Mutations in a minibinder against a Streptomyces NIPSNAP family protein

A lone tryptophan, set in a helix among other aromatic side chains, marks the binding site on this NIPSNAP family protein from Streptomyces. Its partner here is a helical minibinder of 84 residues. All structures and binding effects are computed by a model, and none is measured.

Target sequence: MITIHLTYEIDPYKLADFEEYGRRWVRLVNRFGGTHHGYFLPGEGDSDIAYALFSFGSFAEYERYRNASFEDPECQAAFELARTTRCIRRHERRFLKPLDAGM

Starting binder: SARAEREIREGRRLAAEIMRLLRAGDPSALEEVIRLASRLQEIVQRYGDRELMRLQFEAYKLALRAYAAGKQSSKVIEALDPGP

Here is the predicted structure of the unmutated complex.
């Protein structure tokens, strides 16, 4: 199993657009057989940093999801939302091994 | 526009060079791949050209396979793919 960790630098004036982007990707990742652990929006502290975590059973499953997502109209629309609103200034991606803690 | 056509042609050349460098697998090319990928992303961000996005995605898939094999940096992956 692998976990994808995303750190986002967002435009705080576009937080509503980023929230919609996150709501879409929670559903989309789950629809493609992943497990989305949630988006974590700015609270106290920095106004422009957010996080997301999701998992797939293997890199092979993640690759299949990425291939399918590129041709999927809902995924295309979610990518276009980010491109046109510019709500995400930059992101960092990490591939992690989840610790099995019975969660 | 003439500017858009020039930059999209540049984007196609960038994608081809990125894929060539990724297939060659030379670790010393890391910074060059990141530079080319960053420029390609600027063009994709500006125009939303579907063919260019497809080429960027093909380069992304090559980088992802190399990463899974322990032969690539995650910085290349993030430079080629702005989404989850």
């Amino acid at each position: 199993m692998i976990t994808i960790h995303l750190t986002y630098e967002i435009d705080p004036y576009k937080l509503a657009d980023f929230e919609e982007y996150g709501r879409r990707w929670v559903r989309l990742v789950n629809r493609f057989g992943g497990t989305h652990h949630g988006y974590f929006l700015p609270g106290e502290g920095d106004s422009d940093i957010a996080y997301a975590l999701f998992s797939f059973g293997s890199f092979a499953e993640y690759e299949r999801y990425r291939n399918a997502s590129f041709e999927d109209p809902e995924c295309q629309a979610a990518f276009e939302l980010a491109r046109t609103t510019r709500c995400i200034r930059r992101h960092e991606r990490r591939f992690l091994k989840p610790l099995d803690a019975g969660m | 526009s003439a500017r858009a056509e020039r930059e999209i042609r540049e984007g196609r050349r960038l994608a081809a060079e990125i894929m060539r460098l990724l297939r060659a697998g030379d670790p010393s090319a890391l910074e060059e791949v990141i530079r080319l990928a960053s420029r390609l992303q600027e063009i994709v961000q500006r125009y939303g050209d579907r063919e260019l996005m497809r080429l960027q995605f093909e380069a992304y898939k090559l980088a992802l396979r190399a990463y899974a094999a322990g032969k690539q940096s995650s910085k290349v992956i993030e430079a080629l793919d702005p989404g989850p």

In the starting model, the binder's terminal P84 rests against that tryptophan, target W25, and against target Y21 and F54. Binder helix 3 lies along target F59, Y62, R66, N67 and F70, while helix 2 reaches target R83 and R86. Mutations always refer to the binder. Each mutant is made from and compared with the working design, the best so far, which is initially the starting binder.

F57L/P82V/P84F sharply decreases predicted affinity. The model cannot place this mutant reliably, so its new contacts are unknown. In the working design, F57 in helix 3 covers target R66, N67 and F70, the backbone of tail residue P82 hydrogen-bonds to target H91, and P84 sits among the aromatic rings. Phenylalanine may be too bulky for that terminal site, but the three effects cannot be separated.

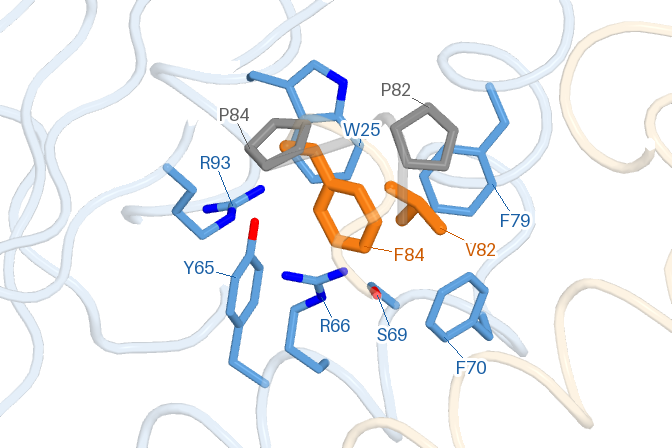
P84F and P82V near target W25, Y65, R66 and F79, with old side chains in gray, new ones in orange and target residues in blue. Only one of the repeated predictions is pictured each time, with dashes for its possible hydrogen bonds; the text follows the consensus of the predictions, so the two can differ.

With F57M/E78V, predicted affinity again decreases greatly, and no dependable binding mode emerges. A flexible chain replaces the flat ring facing target F70, and a short, branched hydrophobe replaces the helix 4 glutamate that touches target E92. Either could be responsible.

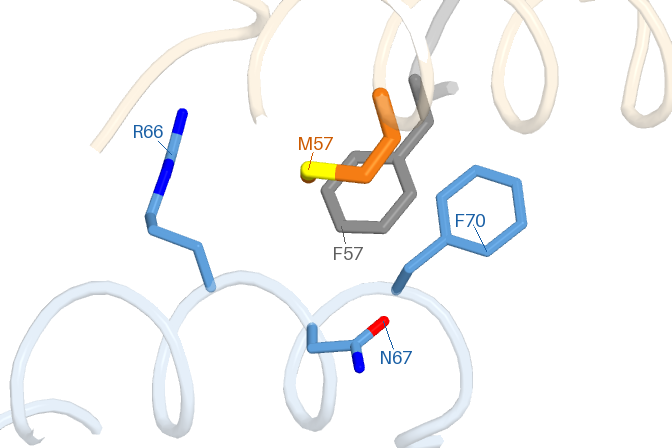
F57M beside target R66, N67 and F70.

G48E/Y60R/R65K also brings a large decrease in predicted affinity in combination with its fourth mutation, Y67F.

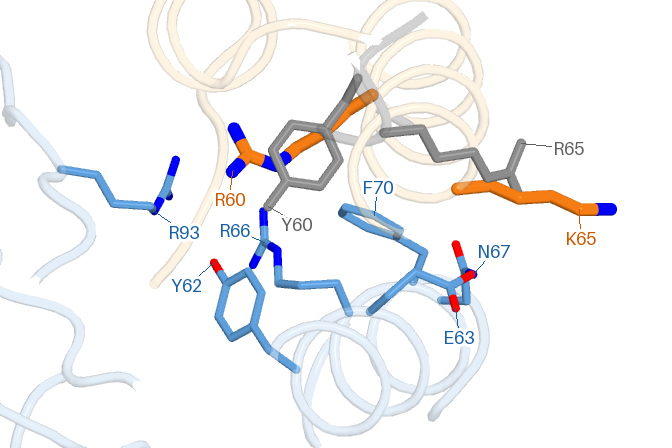
Y60R and R65K near target Y62, E63, R66 and N67.

For Y47E/G48D/E78F, the decrease in predicted affinity is steep, and the binder's position is uncertain. Y47, at the end of helix 2, and loop residue G48 only graze target R83. Acids might seem suited to that arginine, but replacing the glycine may strain the turn, and E78 loses its charge at the same time.

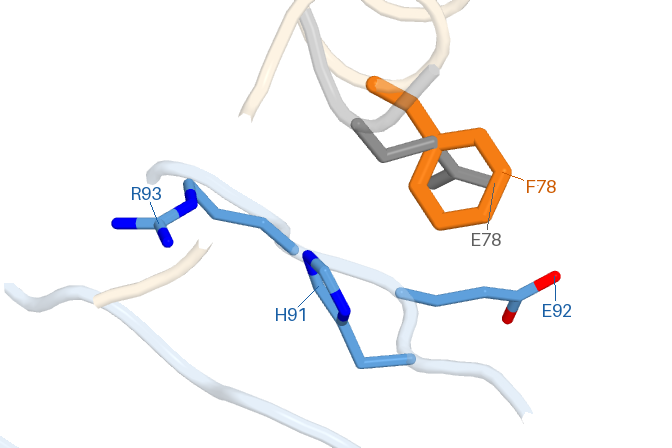
E78F beside target H91, E92 and R93.

Q45D/S74K increases predicted affinity and becomes the working design. In helix 2, D45 keeps a backbone hydrogen bond to target R83 but gives up the glutamine's side-chain contacts with target R83 and R86. In helix 4, S74 scarcely reached target R93, and K74 now lies near the like charge of target R94. Neither change explains the gain, which may arise elsewhere: binder M53 now meets target F70 and F79, and the backbone of binder R46 bonds to target R83, although binder Y60 loses its contacts with target Y62 and R66.

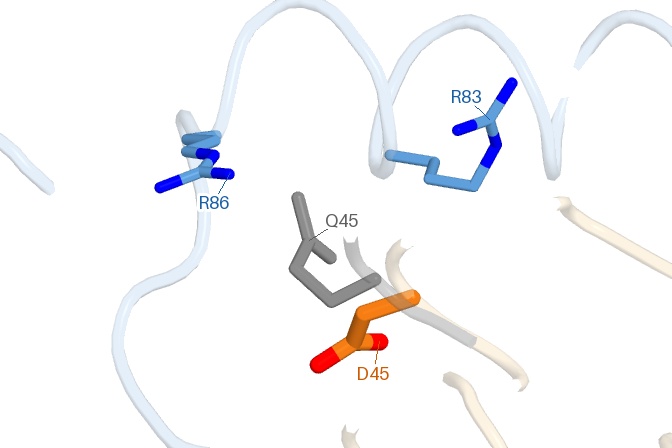
Q45D beside target R83 and R86.

R50Q/F57M/E78L/D81S greatly decreases predicted affinity, leaving the complex poorly defined. Before mutation, R50 in helix 3 touches target Q76, F57 spans the target helix from Y62 to F70, and E78 sits near the like-charged target E92. Tail residue D81 hydrogen-bonds to target H91 and forms a salt bridge with target R93. Serine cannot supply that charge, which is one plausible cost.

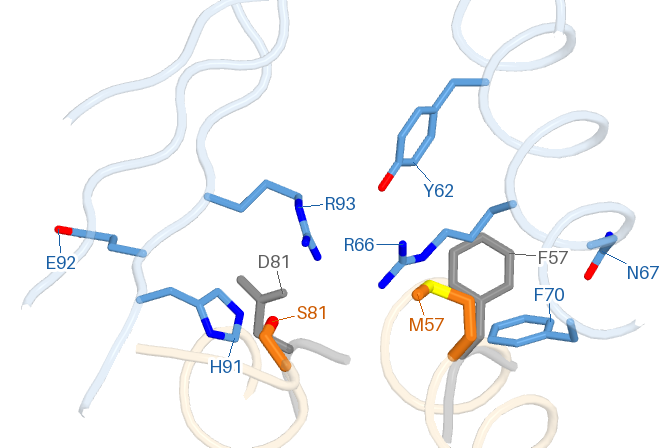
F57M and D81S near target R66, F70, H91 and R93, with the mutant laid onto the earlier design's pose.

Under L64S/K74E, predicted affinity decreases markedly, and the model finds no convincing placement. Reversing the charge at 74 should suit the nearby target R94. However, L64 in helix 3 lies against target F59 and F95, and a small polar serine would probably leave those rings poorly covered.

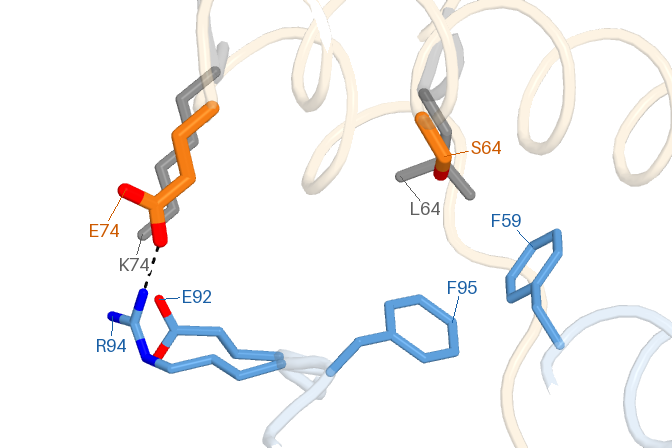
K74E and L64S near target F59, E92, R94 and F95.

Y47G/E78L/D81L likewise produces a large decrease in predicted affinity with no trustworthy structure. Y47 has little contact to lose, though glycine could loosen its helix. The leucines remove both the possible repulsion between E78 and target E92 and the salt bridge from D81 to target R93, so any relief from the former appears outweighed.

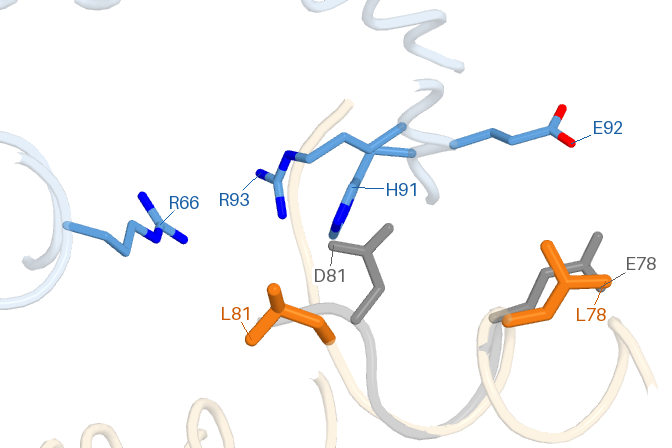
D81L and E78L near target H91, E92 and R93, with the mutant laid onto the earlier design's pose.

With D45M/F57H/L64F/P82N, predicted affinity increases, and this mutant is carried forward. Where D45 offered only a backbone bond, M45 lies along target F79, R83 and R86. F64 retains the leucine's contacts with target F59 and F95 and extends to target Y62 and E63. H57 keeps only target F70 from the phenylalanine's broad footprint. N82 trades a backbone bond to target H91 for one to target R66 and touches target F79. Fuller nonpolar contact at 45 and 64 is a reasonable explanation, though no mutation is tested alone.

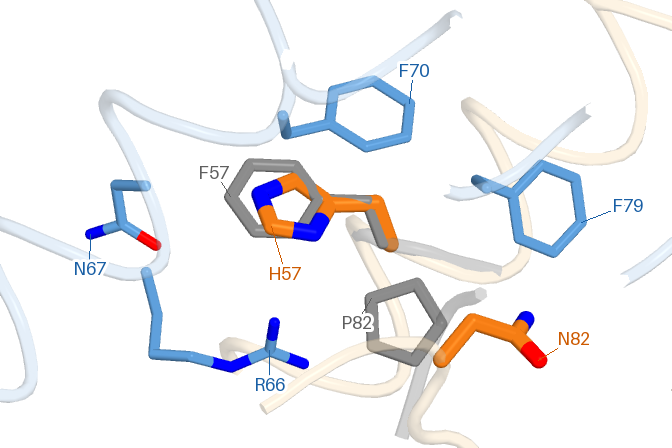
F57H and P82N near target R66, N67, F70 and F79, with the old binder laid onto the new pose.

Q56S/A68R decreases predicted affinity. Neither helix 3 position previously had a steady contact, and S56 still has none, while R68 forms a salt bridge with target E63. Elsewhere, binder M45 loses target R86 and binder R50 loses target Q76. These losses, or serine's weaker preference for helices, may outweigh the new charge pair.

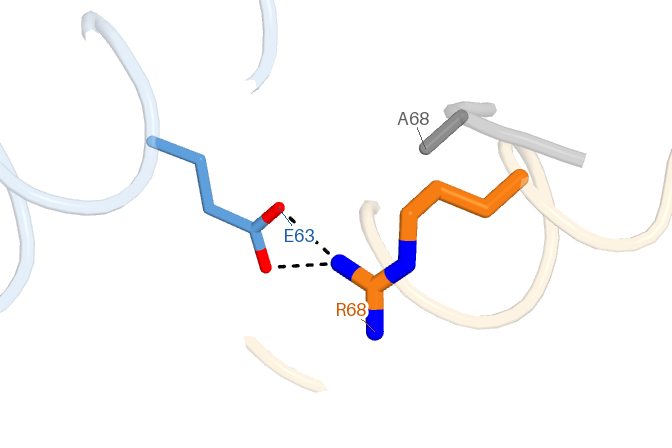
A68R beside target E63, with the old binder laid onto the new pose.

R9A/Y60L/A68R increases predicted affinity and gives the next working design. Position 9, in helix 1, has no steady target contact before or after. L60 rests against target R66, to which the tyrosine had hydrogen-bonded, and R68 again pairs with target E63. The binder also shifts: its M45 leaves target F79 and R83 for target I88 and H91, and its Q41 gains a hydrogen bond to target H91. Since A68R occurs in both a loss and a gain, its salt bridge alone does not decide the result. The smaller residue at 60 may permit the new seating.

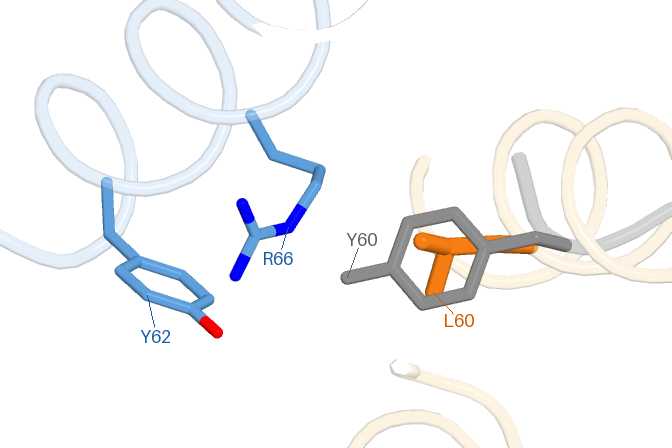
Y60L beside target Y62 and R66.

For I77A/P84D, predicted affinity decreases. In helix 4, I77 touches target F59 and F95, whereas alanine reaches only the latter. D84 stays against target W25 and F54, gains salt bridges to target R66 and R93, and hydrogen-bonds to several target tyrosines. Meanwhile, binder D81 and G83 lose backbone bonds to target R93 and R66, respectively. The added polar contacts apparently fail to repay the reduced nonpolar cover and the disturbed tail.

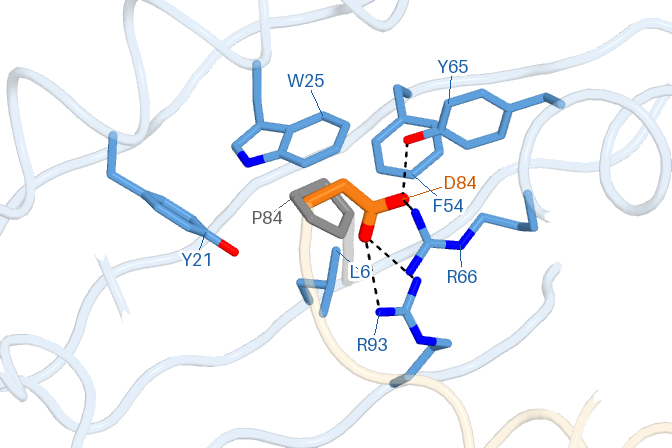
P84D among target Y21, W25, F54, Y65, R66 and R93.

H57Q/Y67M/K74P leaves predicted affinity essentially unchanged, and the working design is retained. Each new residue inherits its predecessor's partners: target F70 for Q57, target F59 for M67 in helix 3, and target F59 and F95 for P74. These positions seem to accept different chemistry when those rings stay covered, although opposing effects could cancel.

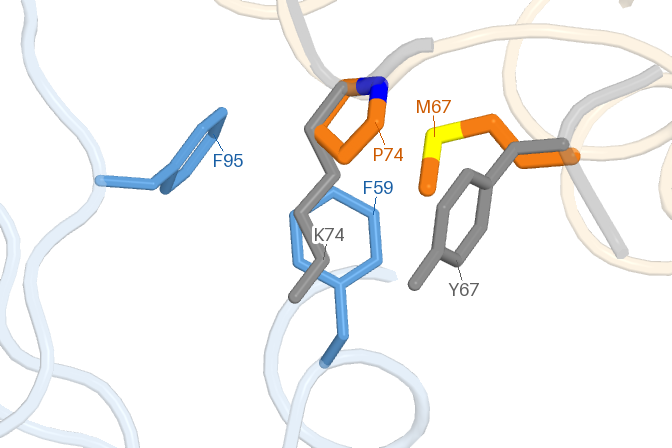
K74P and Y67M beside target F59 and F95.

F64Y/R68Y/E78F/P84Q strongly decreases predicted affinity. Y64 keeps target F59 and E63 but loses target Y62 and R66, and Y68 offers target E63 a hydrogen bond in place of a salt bridge. E78 had run along target R93, R94 and F95, bonding to the backbone of the last; F78 merely touches target F59 and F95. Q84 hydrogen-bonds to target Y8 and Y39 but loses target F54 and the backbone bond to target R66. The cost may be spread across all these sites.

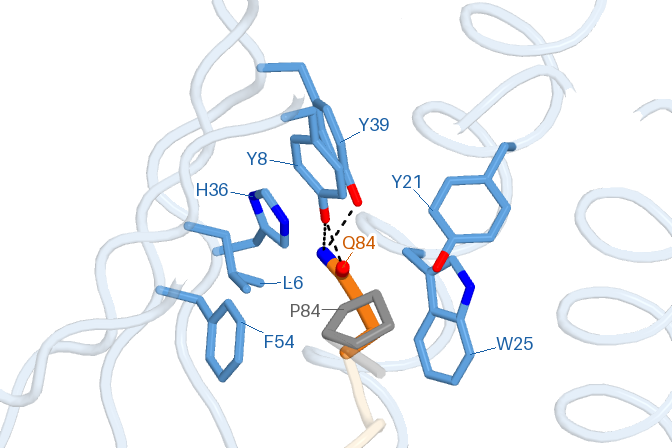
P84Q among target Y8, Y21, W25, Y39 and F54.

A large decrease in predicted affinity follows F64I/R68K/G83P. K68 preserves the salt bridge to target E63, but I64 no longer reaches target Y62 and R66. In the tail, P83 contacts target Y8, Y21 and H91 while forfeiting the glycine's backbone bonds to target R66 and R93. Proline's rigid backbone and lack of an amide hydrogen may suit this stretch poorly. Helix 2 also loses its contacts with target I88 and H91.

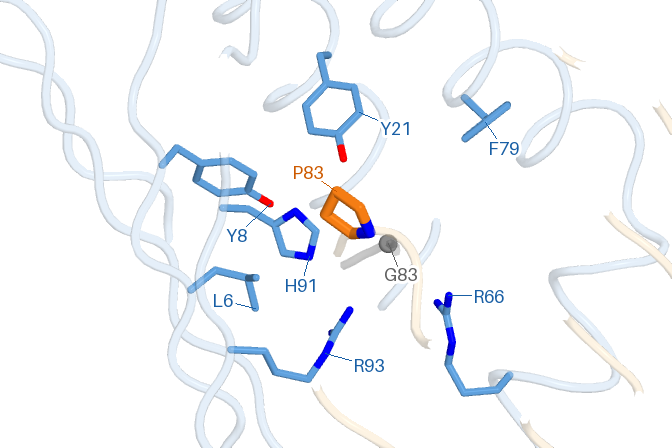
G83P near target Y8, Y21, R66, H91 and R93.

With D81K/P84A, predicted affinity decreases substantially. D81 had formed salt bridges with target R66 and R93 and a hydrogen bond to target Y62; lysine turns instead to target H91 and E92. A84 still touches target W25 but not target Y21 or F54, and it loses the backbone bond to target R66. The new salt bridge to target E92 seems a poor substitute for an acid between the arginines and a better-filled aromatic pocket.

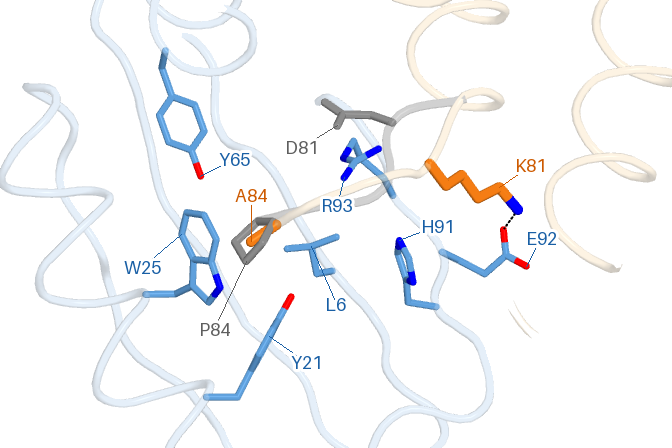
P84A and D81K near target Y21, W25, H91, E92 and R93.

Y67E/E78W/D81F decreases predicted affinity by a wide margin. E67 remains beside target F59, putting a charge against a nonpolar ring. W78 keeps target R93 and F95 but loses target R94 and the hydrogen bond to the backbone of target F95. F81 touches only target R66, with none of the aspartate's salt bridges, and helix 2 again leaves target I88 and H91. Aromatic bulk appears unable to replace the two acids, though E67 may share the cost.

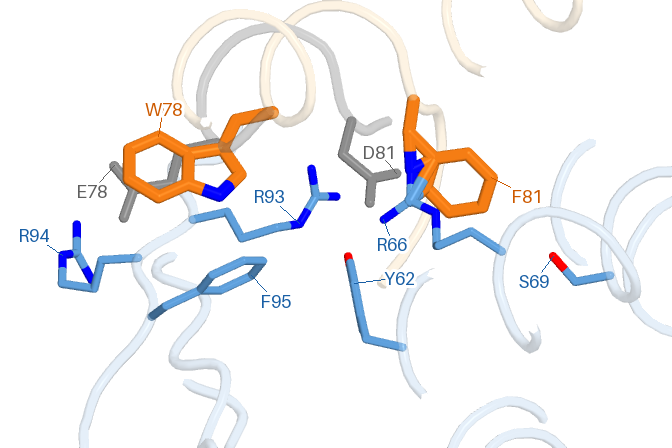
D81F and E78W near target Y62, R66, R93, R94 and F95.

The best design overall is the one produced by R9A/Y60L/A68R. It differs from the start by R9A/Q45M/F57H/Y60L/L64F/A68R/S74K/P82N, has a confidently modelled interface, and shows a large increase in predicted affinity over the starting binder.

Final binder: SARAEREIAEGRRLAAEIMRLLRAGDPSALEEVIRLASRLQEIVMRYGDRELMRLQHEALKLAFRAYRAGKQSKKVIEALDNGP

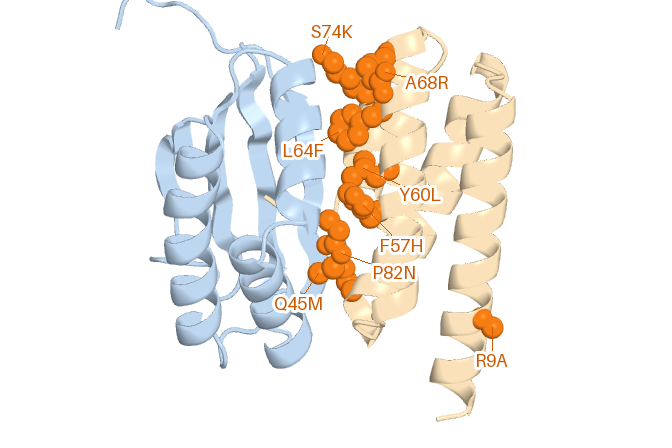
The whole final complex, with the target in pale blue, the binder in pale orange and side chains that differ from the start as orange spheres.

For this target, the predictions favor a tail with an acid at binder position 81 to pair with target R66 and R93, glycine at 83 for backbone bonding, and proline at 84 against target Y21, W25 and F54. They also favor keeping binder E78 along target R93 to F95. Every mutant altering one of these positions has lower predicted affinity, although each carries other mutations too.

Around target F59, the models prefer nonpolar cover from binder F64 and I77. Binder L60 against target R66, R68 opposite target E63, and M45 against target I88, R89 and H91 complete the favored arrangement, while binder positions 57, 67 and 74 allow some variety. The changes to avoid, on these predictions, are hydrophobes at 78, loss or reversal of the charge at 81, a rigid residue at 83, and smaller or more polar side chains at 64. A new salt bridge is not enough to raise predicted affinity when established contacts are lost with it.